User: The target is a bacterial chorismate mutase: MTPCASLDEVRHHIDRIDRQLVALIAERGGYVAQAAGFKRSADEVAASQRVAQVLDKVRALAQQQGASPEVVTAVWQAMIEAFIREEHAQWQAQAK

The starting design is a 94-residue minibinder: SARAEAIKYLKLIDVYGAVFMVAFSPGKKEAYKRKFIDALREYAVVVGYPPEKAEELVRRIENMSFEEFKEALHNLRIEGDKLYILGYEIEFPQ

Backbone model:
Amino acid sequence: MTPCASLDEVRHHIDRIDRQLVALIAERGGYVAQAAGFKRSADEVAASQRVAQVLDKVRALAQQQGASPEVVTAVWQAMIEAFIREEHAQWQAQAK
Amino acid sequence: SARAEAIKYLKLIDVYGAVFMVAFSPGKKEAYKRKFIDALREYAVVVGYPPEKAEELVRRIENMSFEEFKEALHNLRIEGDKLYILGYEIEFPQ
Repeated sequence: MTPCASLDEVRHHIDRIDRQLVALIAERGGYVAQAAGFKRSADEVAASQRVAQVLDKVRALAQQQGASPEVVTAVWQAMIEAFIREEHAQWQAQAK
Repeated sequence: SARAEAIKYLKLIDVYGAVFMVAFSPGKKEAYKRKFIDALREYAVVVGYPPEKAEELVRRIENMSFEEFKEALHNLRIEGDKLYILGYEIEFPQ
């Protein structure tokens, strides 16, 4: 982490990081969409179990990386809910 | 077909359980627990599960705290048109 000399410099670094995060969320969304195609198979674990596994993994990653597990968990809960709701809405529209 | 309809309700069960797991507010958790129960009832009817056993399972879930329901969902399994929850195995008659 780079020590900053001003609030403007801090905001510049945050803006740079936000661009990277949005790109990664877009990439993650692409793989989530591919996963929907494979779920027609009968042998997948329930989505609730998969969600629990993902949250456990990111909590462990937060601890490993020195990030707040609480912050990371809250972010992933919101992001996962957004992806689930988007997938479900698409499924309902397609069923019509 | 009955099997296609069962798979439709299993999809709803799966989705509503997952949203419950990640929802922040107690109101949203309660709403999705209710949606889960409603979909479970429909699935049980479609597969012809004994009504008294279905009611027993629904009543168990209705009486659960959010933390208890979270634990139940952690062990939920869906396998084809079959559902495994709380030691119950729900499927079309053999």

Reply: Each effect rests on how a structure prediction model rates the interface, so structures and outcomes alike are computed, not measured.

User: What does Phe24Arg do, in the loop after the binder's first helix?

Reply: It makes the design more likely to bind, by the model, and is carried forward. Phe24 lies against the target's Ala74, Gln77 and Ala78, while Arg24 touches only Gln77. The gain comes with less contact, so a polar side chain may suit this spot better than an aromatic ring.

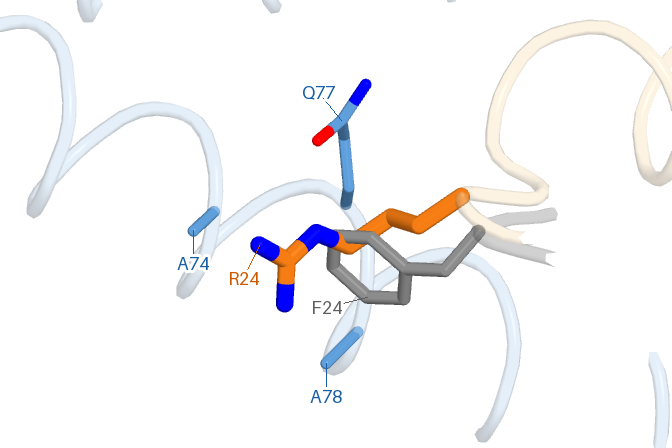
Phe24Arg, with the old side chain in gray, the new one in orange, and target residues Ala74, Gln77 and Ala78 in blue. These views use one predicted model apiece and draw its polar contacts as dashes; the text counts only contacts that most of the models share.

User: What about Leu73Val, in the binder's fourth helix?

Reply: The model finds binding about as likely as for the best design so far, so Leu73 stays. Both residues hydrogen bond to the target's Ser48 through their backbone, which may explain why a shorter side chain is tolerated. The binder's Leu76 loses contact with target Ala46 at no evident cost.

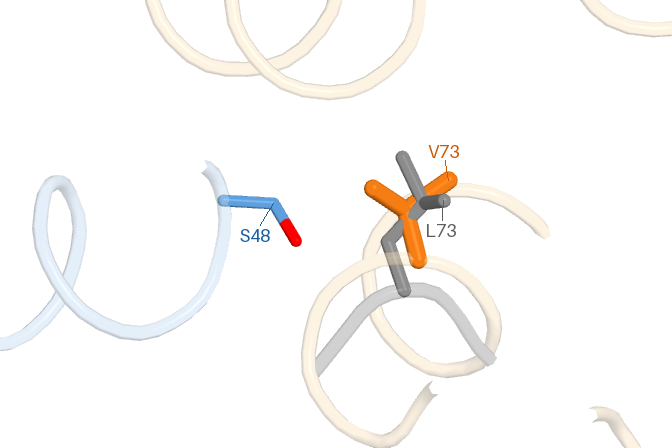
Leu73Val, shown with the target's Ser48.

User: And Gly27Ala, in the second helix?

Reply: The predicted chance of binding is essentially unchanged, and Gly27 remains. Neither residue has a lasting contact with the target, so the added methyl group appears to have nothing to engage.

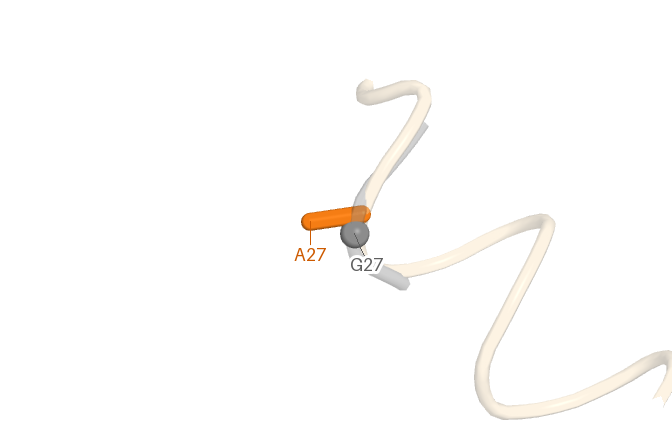
Gly27Ala, with no target residue near enough to be drawn.

User: How does Val19Ile, in the first helix, fare?

Reply: This variant is more likely to bind, by the model, and becomes the best design so far. Val19 touches only the target's Glu81, whereas Ile19, one carbon larger, also reaches Ile84 and Arg85. Extra packing against Ile84 and the nonpolar stems of the charged residues may help, though that is a tentative reading.

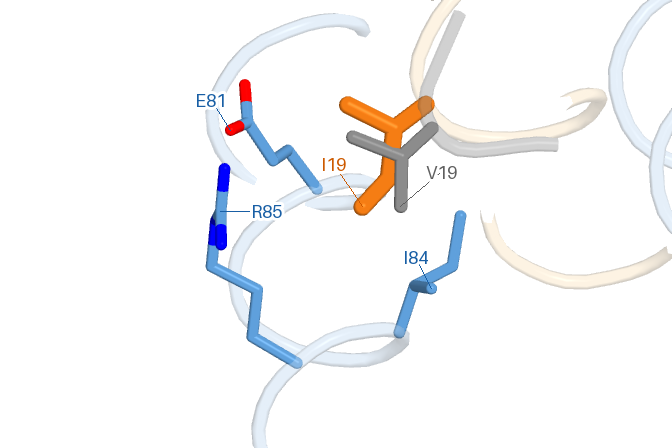
Val19Ile beside target residues Glu81, Ile84 and Arg85.

User: What happens with Asp14Lys, on the same helix?

Reply: Binding becomes far less likely, by the model, and the mutation is dropped. Asp14 rests against the target's Ala47 and hydrogen bonds to its backbone, despite the nearby negative charge of target Asp43. Lysine might seem a better partner for that charge, but the model cannot place this binder with confidence, so its contacts are unknown. One possible cause is that lysine's side chain cannot accept a hydrogen bond.

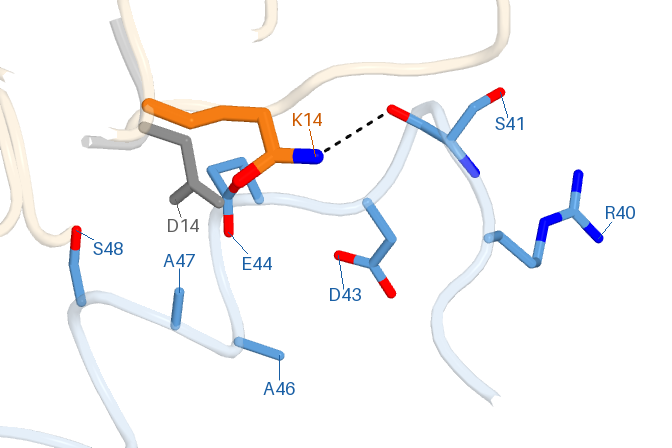
Asp14Lys with target residues including Asp43, Glu44 and Ala47.

User: And Asp14Ala?

Reply: By the model, it is less likely to bind than the best design so far, so Asp14 stays. Alanine cannot make the side-chain hydrogen bond to target Ala47 and touches Glu44 and Val45 instead. Elsewhere, binder Lys11 gains a salt bridge to target Glu44 and binder Arg24 reaches target Ala74, but the binder's Met21 and Leu76 come away from target Ser48 and Ala46. This suggests that Asp14 helps position its surroundings.

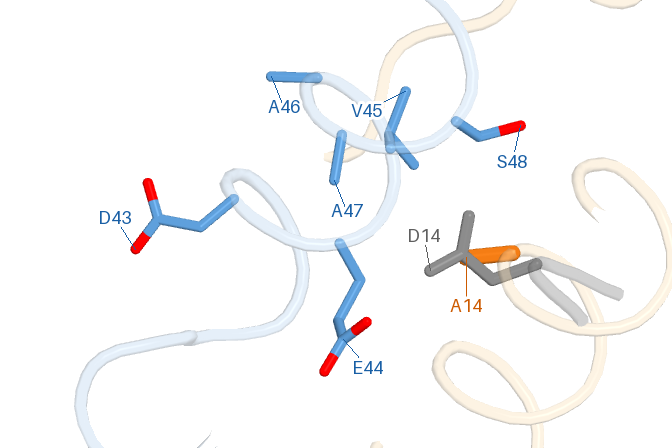
Asp14Ala with target residues including Glu44, Val45 and Ala47.

User: What does Asp14Pro do?

Reply: The model rates it far less likely to bind, and it is set aside. Like alanine, proline trades the bond to target Ala47 for contact with Glu44 and Val45. The salt bridge between binder Lys11 and target Glu87 also goes. Proline lacks a backbone amide hydrogen, so it may disturb the first helix as well.

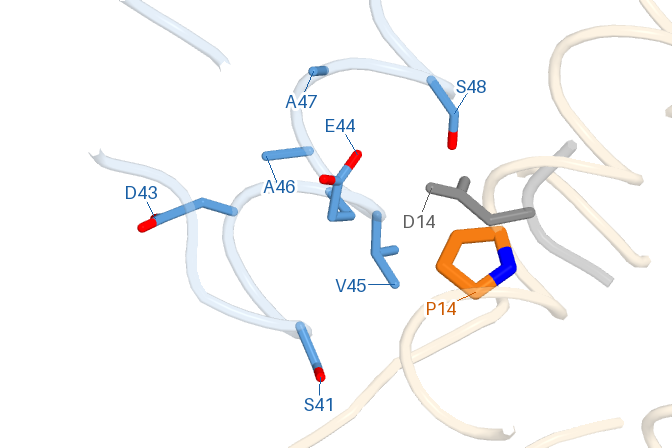
Asp14Pro near the target stretch from Asp43 to Ser48.

User: The next step is Val22Arg, late in the first helix. What follows?

Reply: The design is far less likely to bind, by the model, so Val22 is retained. Valine nestles against the target's Gln77, Ile80 and Glu81. With arginine the binder sits differently, and Arg22 touches target Ala52 and Leu55 and forms a salt bridge with Asp56. A long, charged side chain probably does not fit the original site, and the new salt bridge does not appear to compensate.

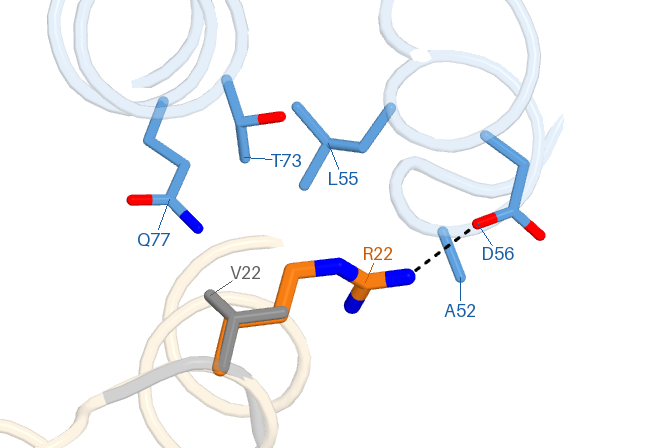
Val22Arg, with the old binder laid onto the new pose and target residues including Ala52, Leu55, Asp56 and Gln77.

User: How about Ile78Arg, in the binder's first strand?

Reply: It leaves the design less likely to bind in the model's view, and is not kept. Either residue only grazes the target's Asp43 and Glu44, so arginine gains no salt bridge from those acids. Binder Leu73 picks up packing against target Ser48, but the contacts do not explain the decline.

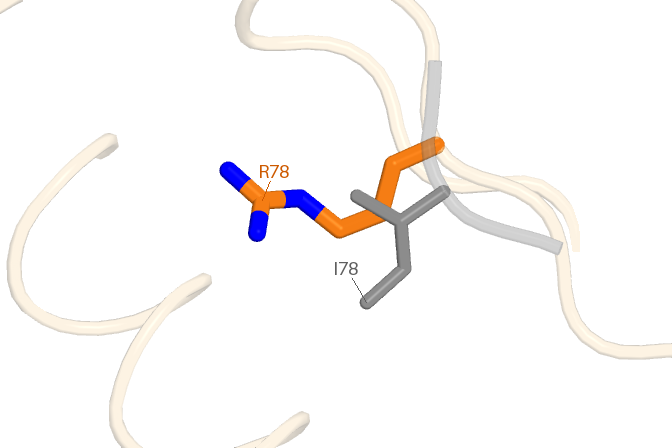
Ile78Arg, with no target residue close enough to appear.

User: What comes of Arg24Tyr, back in the loop?

Reply: Binding is less likely, by the model, and Arg24 stays. Arginine leans on the target's Gln77, while tyrosine finds no stable contact, although binder His74 now touches target Ala52. Both aromatic residues tried here trail arginine, which supports a preference for a flexible, charged side chain.

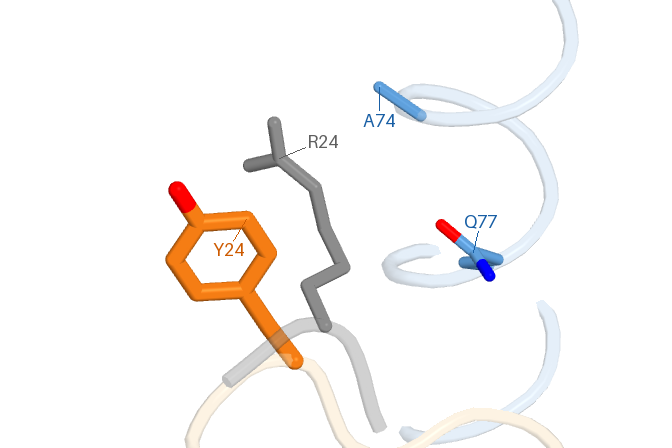
Arg24Tyr alongside the target's Ala74 and Gln77.

User: And Ile19Ala?

Reply: The model judges it about as likely to bind as the best design so far, which keeps Ile19. Contact with target Glu81, Ile84 and Arg85 shrinks to a light touch on Ile84, and binder Tyr32 loses its hydrogen bond to target Arg85. Meanwhile, binder Asp14 gains a salt bridge to target Arg40, and the binder's Val22 and Arg24 reach target Val51 and Ala74. These shifts may offset the losses. Since alanine matches isoleucine where valine falls short, size alone cannot explain this position.

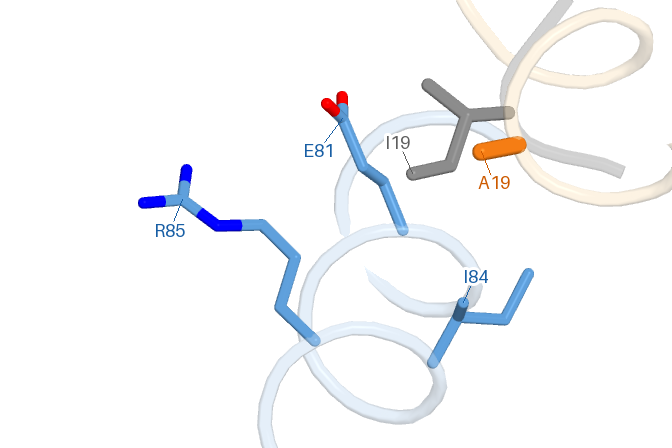
Ile19Ala with target residues Glu81, Ile84 and Arg85.

User: What is the effect of Lys8Gln, early in the first helix?

Reply: Binding is about equally likely by the model, so Lys8 remains. Both side chains lie against the target's Trp91. Their methylene groups can each cover part of the ring, and the positive charge seems unnecessary.

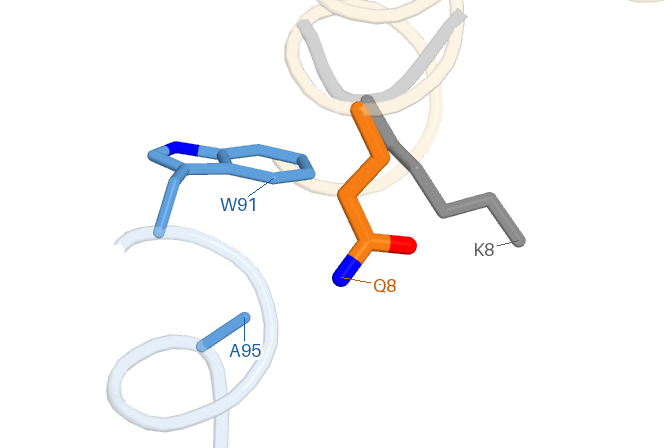
Lys8Gln with the target's Trp91 and Ala95.

User: How does Asp14Asn compare?

Reply: It is about as likely to bind, according to the model, and Asp14 is kept. Asparagine has nearly the same shape and preserves both the packing against target Ala47 and the hydrogen bond to its backbone. Removing the like charge near target Asp43 brings no clear benefit. The hydrogen bond and shape therefore seem to matter more than charge.

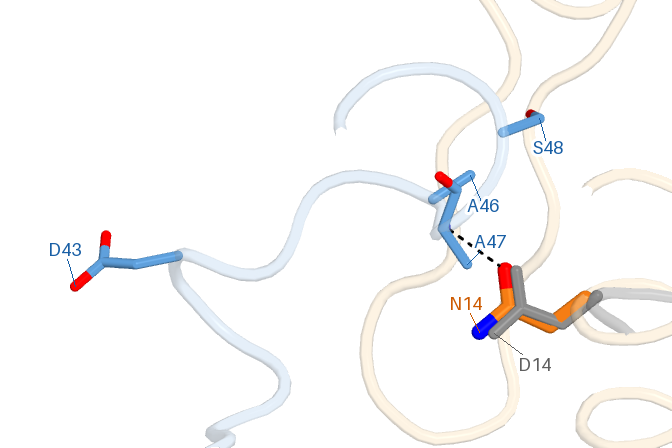
Asp14Asn among target residues Asp43, Ala46, Ala47 and Ser48.

User: What about His74Lys, in the binder's fourth helix?

Reply: By the model, this design is far more likely to bind, and it becomes the best design so far. His74 makes a backbone hydrogen bond to the target's Gln49, whereas Lys74 lies against Ala52. Elsewhere, binder Arg24 gains a hydrogen bond to target Gln77. The flexible lysine may let the binder settle more favorably, but histidine also touches Ala52 in some variants, so that contact alone does not explain so large a gain.

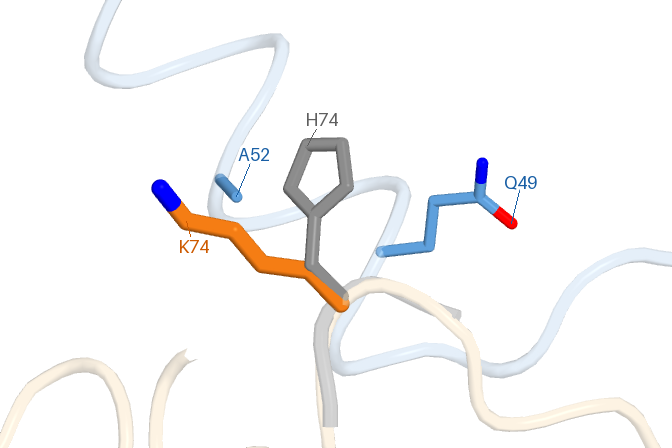
His74Lys next to the target's Gln49 and Ala52.

User: What does Lys28Glu do, in the second helix?

Reply: It makes binding far less likely, by the model, so Lys28 stays. Lysine forms a salt bridge with the target's Glu81, though it also sits near the positive Arg85. Glutamate gives up that bridge and hydrogen bonds to target Gln77. Binder Arg24 loses its own bond to Gln77, and the binder's Ile19 and Met21 lose contact with target Arg85 and Ala52. Repulsion from Glu81 plausibly unsettles the wider interface.

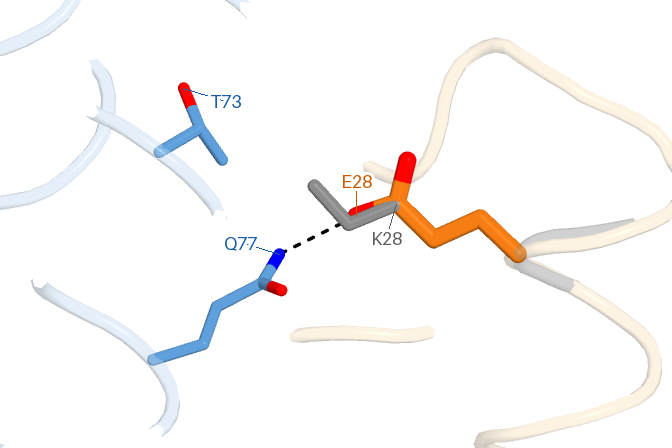
Lys28Glu, with the old binder laid onto the new pose and the target's Thr73 and Gln77.

User: And Asp14Ile?

Reply: This variant is far less likely to bind in the model's estimate, and is discarded. Isoleucine only brushes the target's Ala47 and has no side-chain group to bond with its backbone. Binder Ala18 also loses contact with Ala47, while binder Glu79 is no longer near the like charge of target Asp43. A branched, nonpolar residue seems poorly suited to this exposed piece of target backbone.

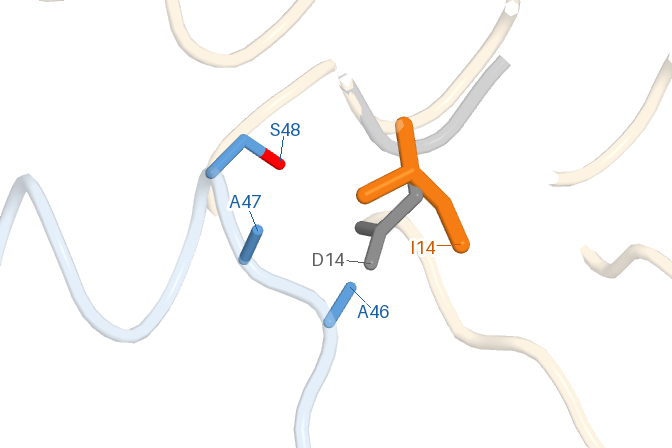
Asp14Ile beside target residues Ala46, Ala47 and Ser48.

User: What happens with Leu12Met, in the first helix?

Reply: The modelled likelihood of binding hardly moves, and Leu12 stays. Both residues make only glancing contact with the target's His88, so exchanging one nonpolar side chain for another probably changes little at the interface.

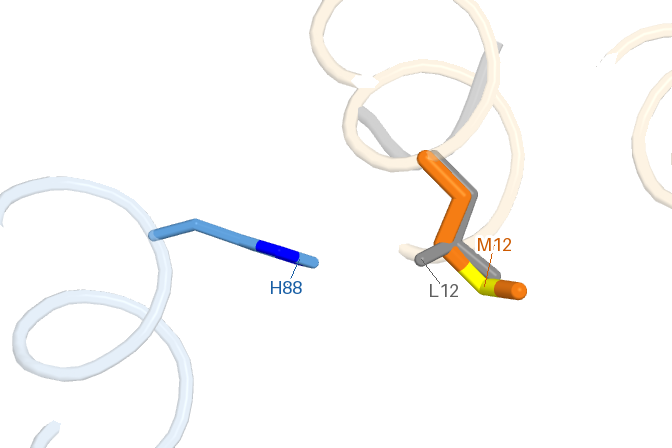
Leu12Met with the target's His88.

User: Which design comes out best overall?

Reply: The one carrying Val19Ile/Phe24Arg/His74Lys. By the model it is far more likely to bind than the starting design, and its interface is predicted with confidence. Its sequence is: SARAEAIKYLKLIDVYGAIFMVARSPGKKEAYKRKFIDALREYAVVVGYPPEKAEELVRRIENMSFEEFKEALKNLRIEGDKLYILGYEIEFPQ

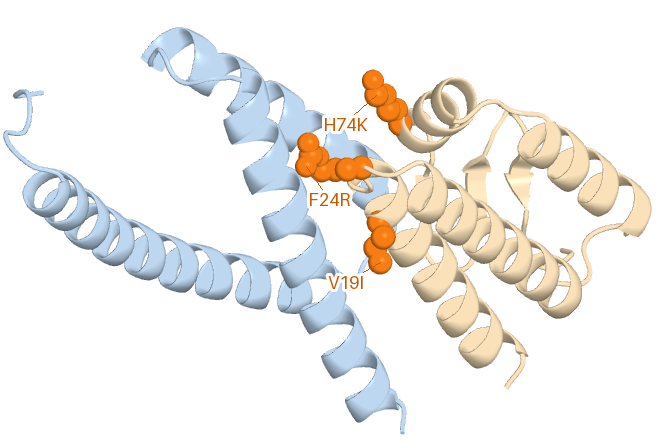
The whole final complex, with the target in pale blue, the binder in pale orange and the side chains that differ from the start as orange spheres.

User: What does this target want from a binder?

Reply: The predictions favor a first helix that spans the target's Ala47 region and its helical surface from Gln77 to Trp91. Binder position 14 needs a short hydrogen bond acceptor, aspartate or asparagine, for the backbone of target Ala47. Compact valine suits position 22, against target Gln77, Ile80 and Glu81, and positive lysine suits position 28, opposite target Glu81. Arginine is favored at binder position 24, by target Gln77, and lysine at 74, by target Ala52. At position 19, isoleucine does better than valine, although alanine does about as well as isoleucine.

The binder's Lys11 also pairs with target Glu87, and its Val15, Ala18 and Met21 add packing, but no step tests them directly. Binder positions 8, 12, 27 and 73 tolerate the modest changes tried. The predictions argue against lysine, proline, isoleucine or alanine at 14, arginine at 22 or 78, phenylalanine or tyrosine at 24, and a negative charge at 28.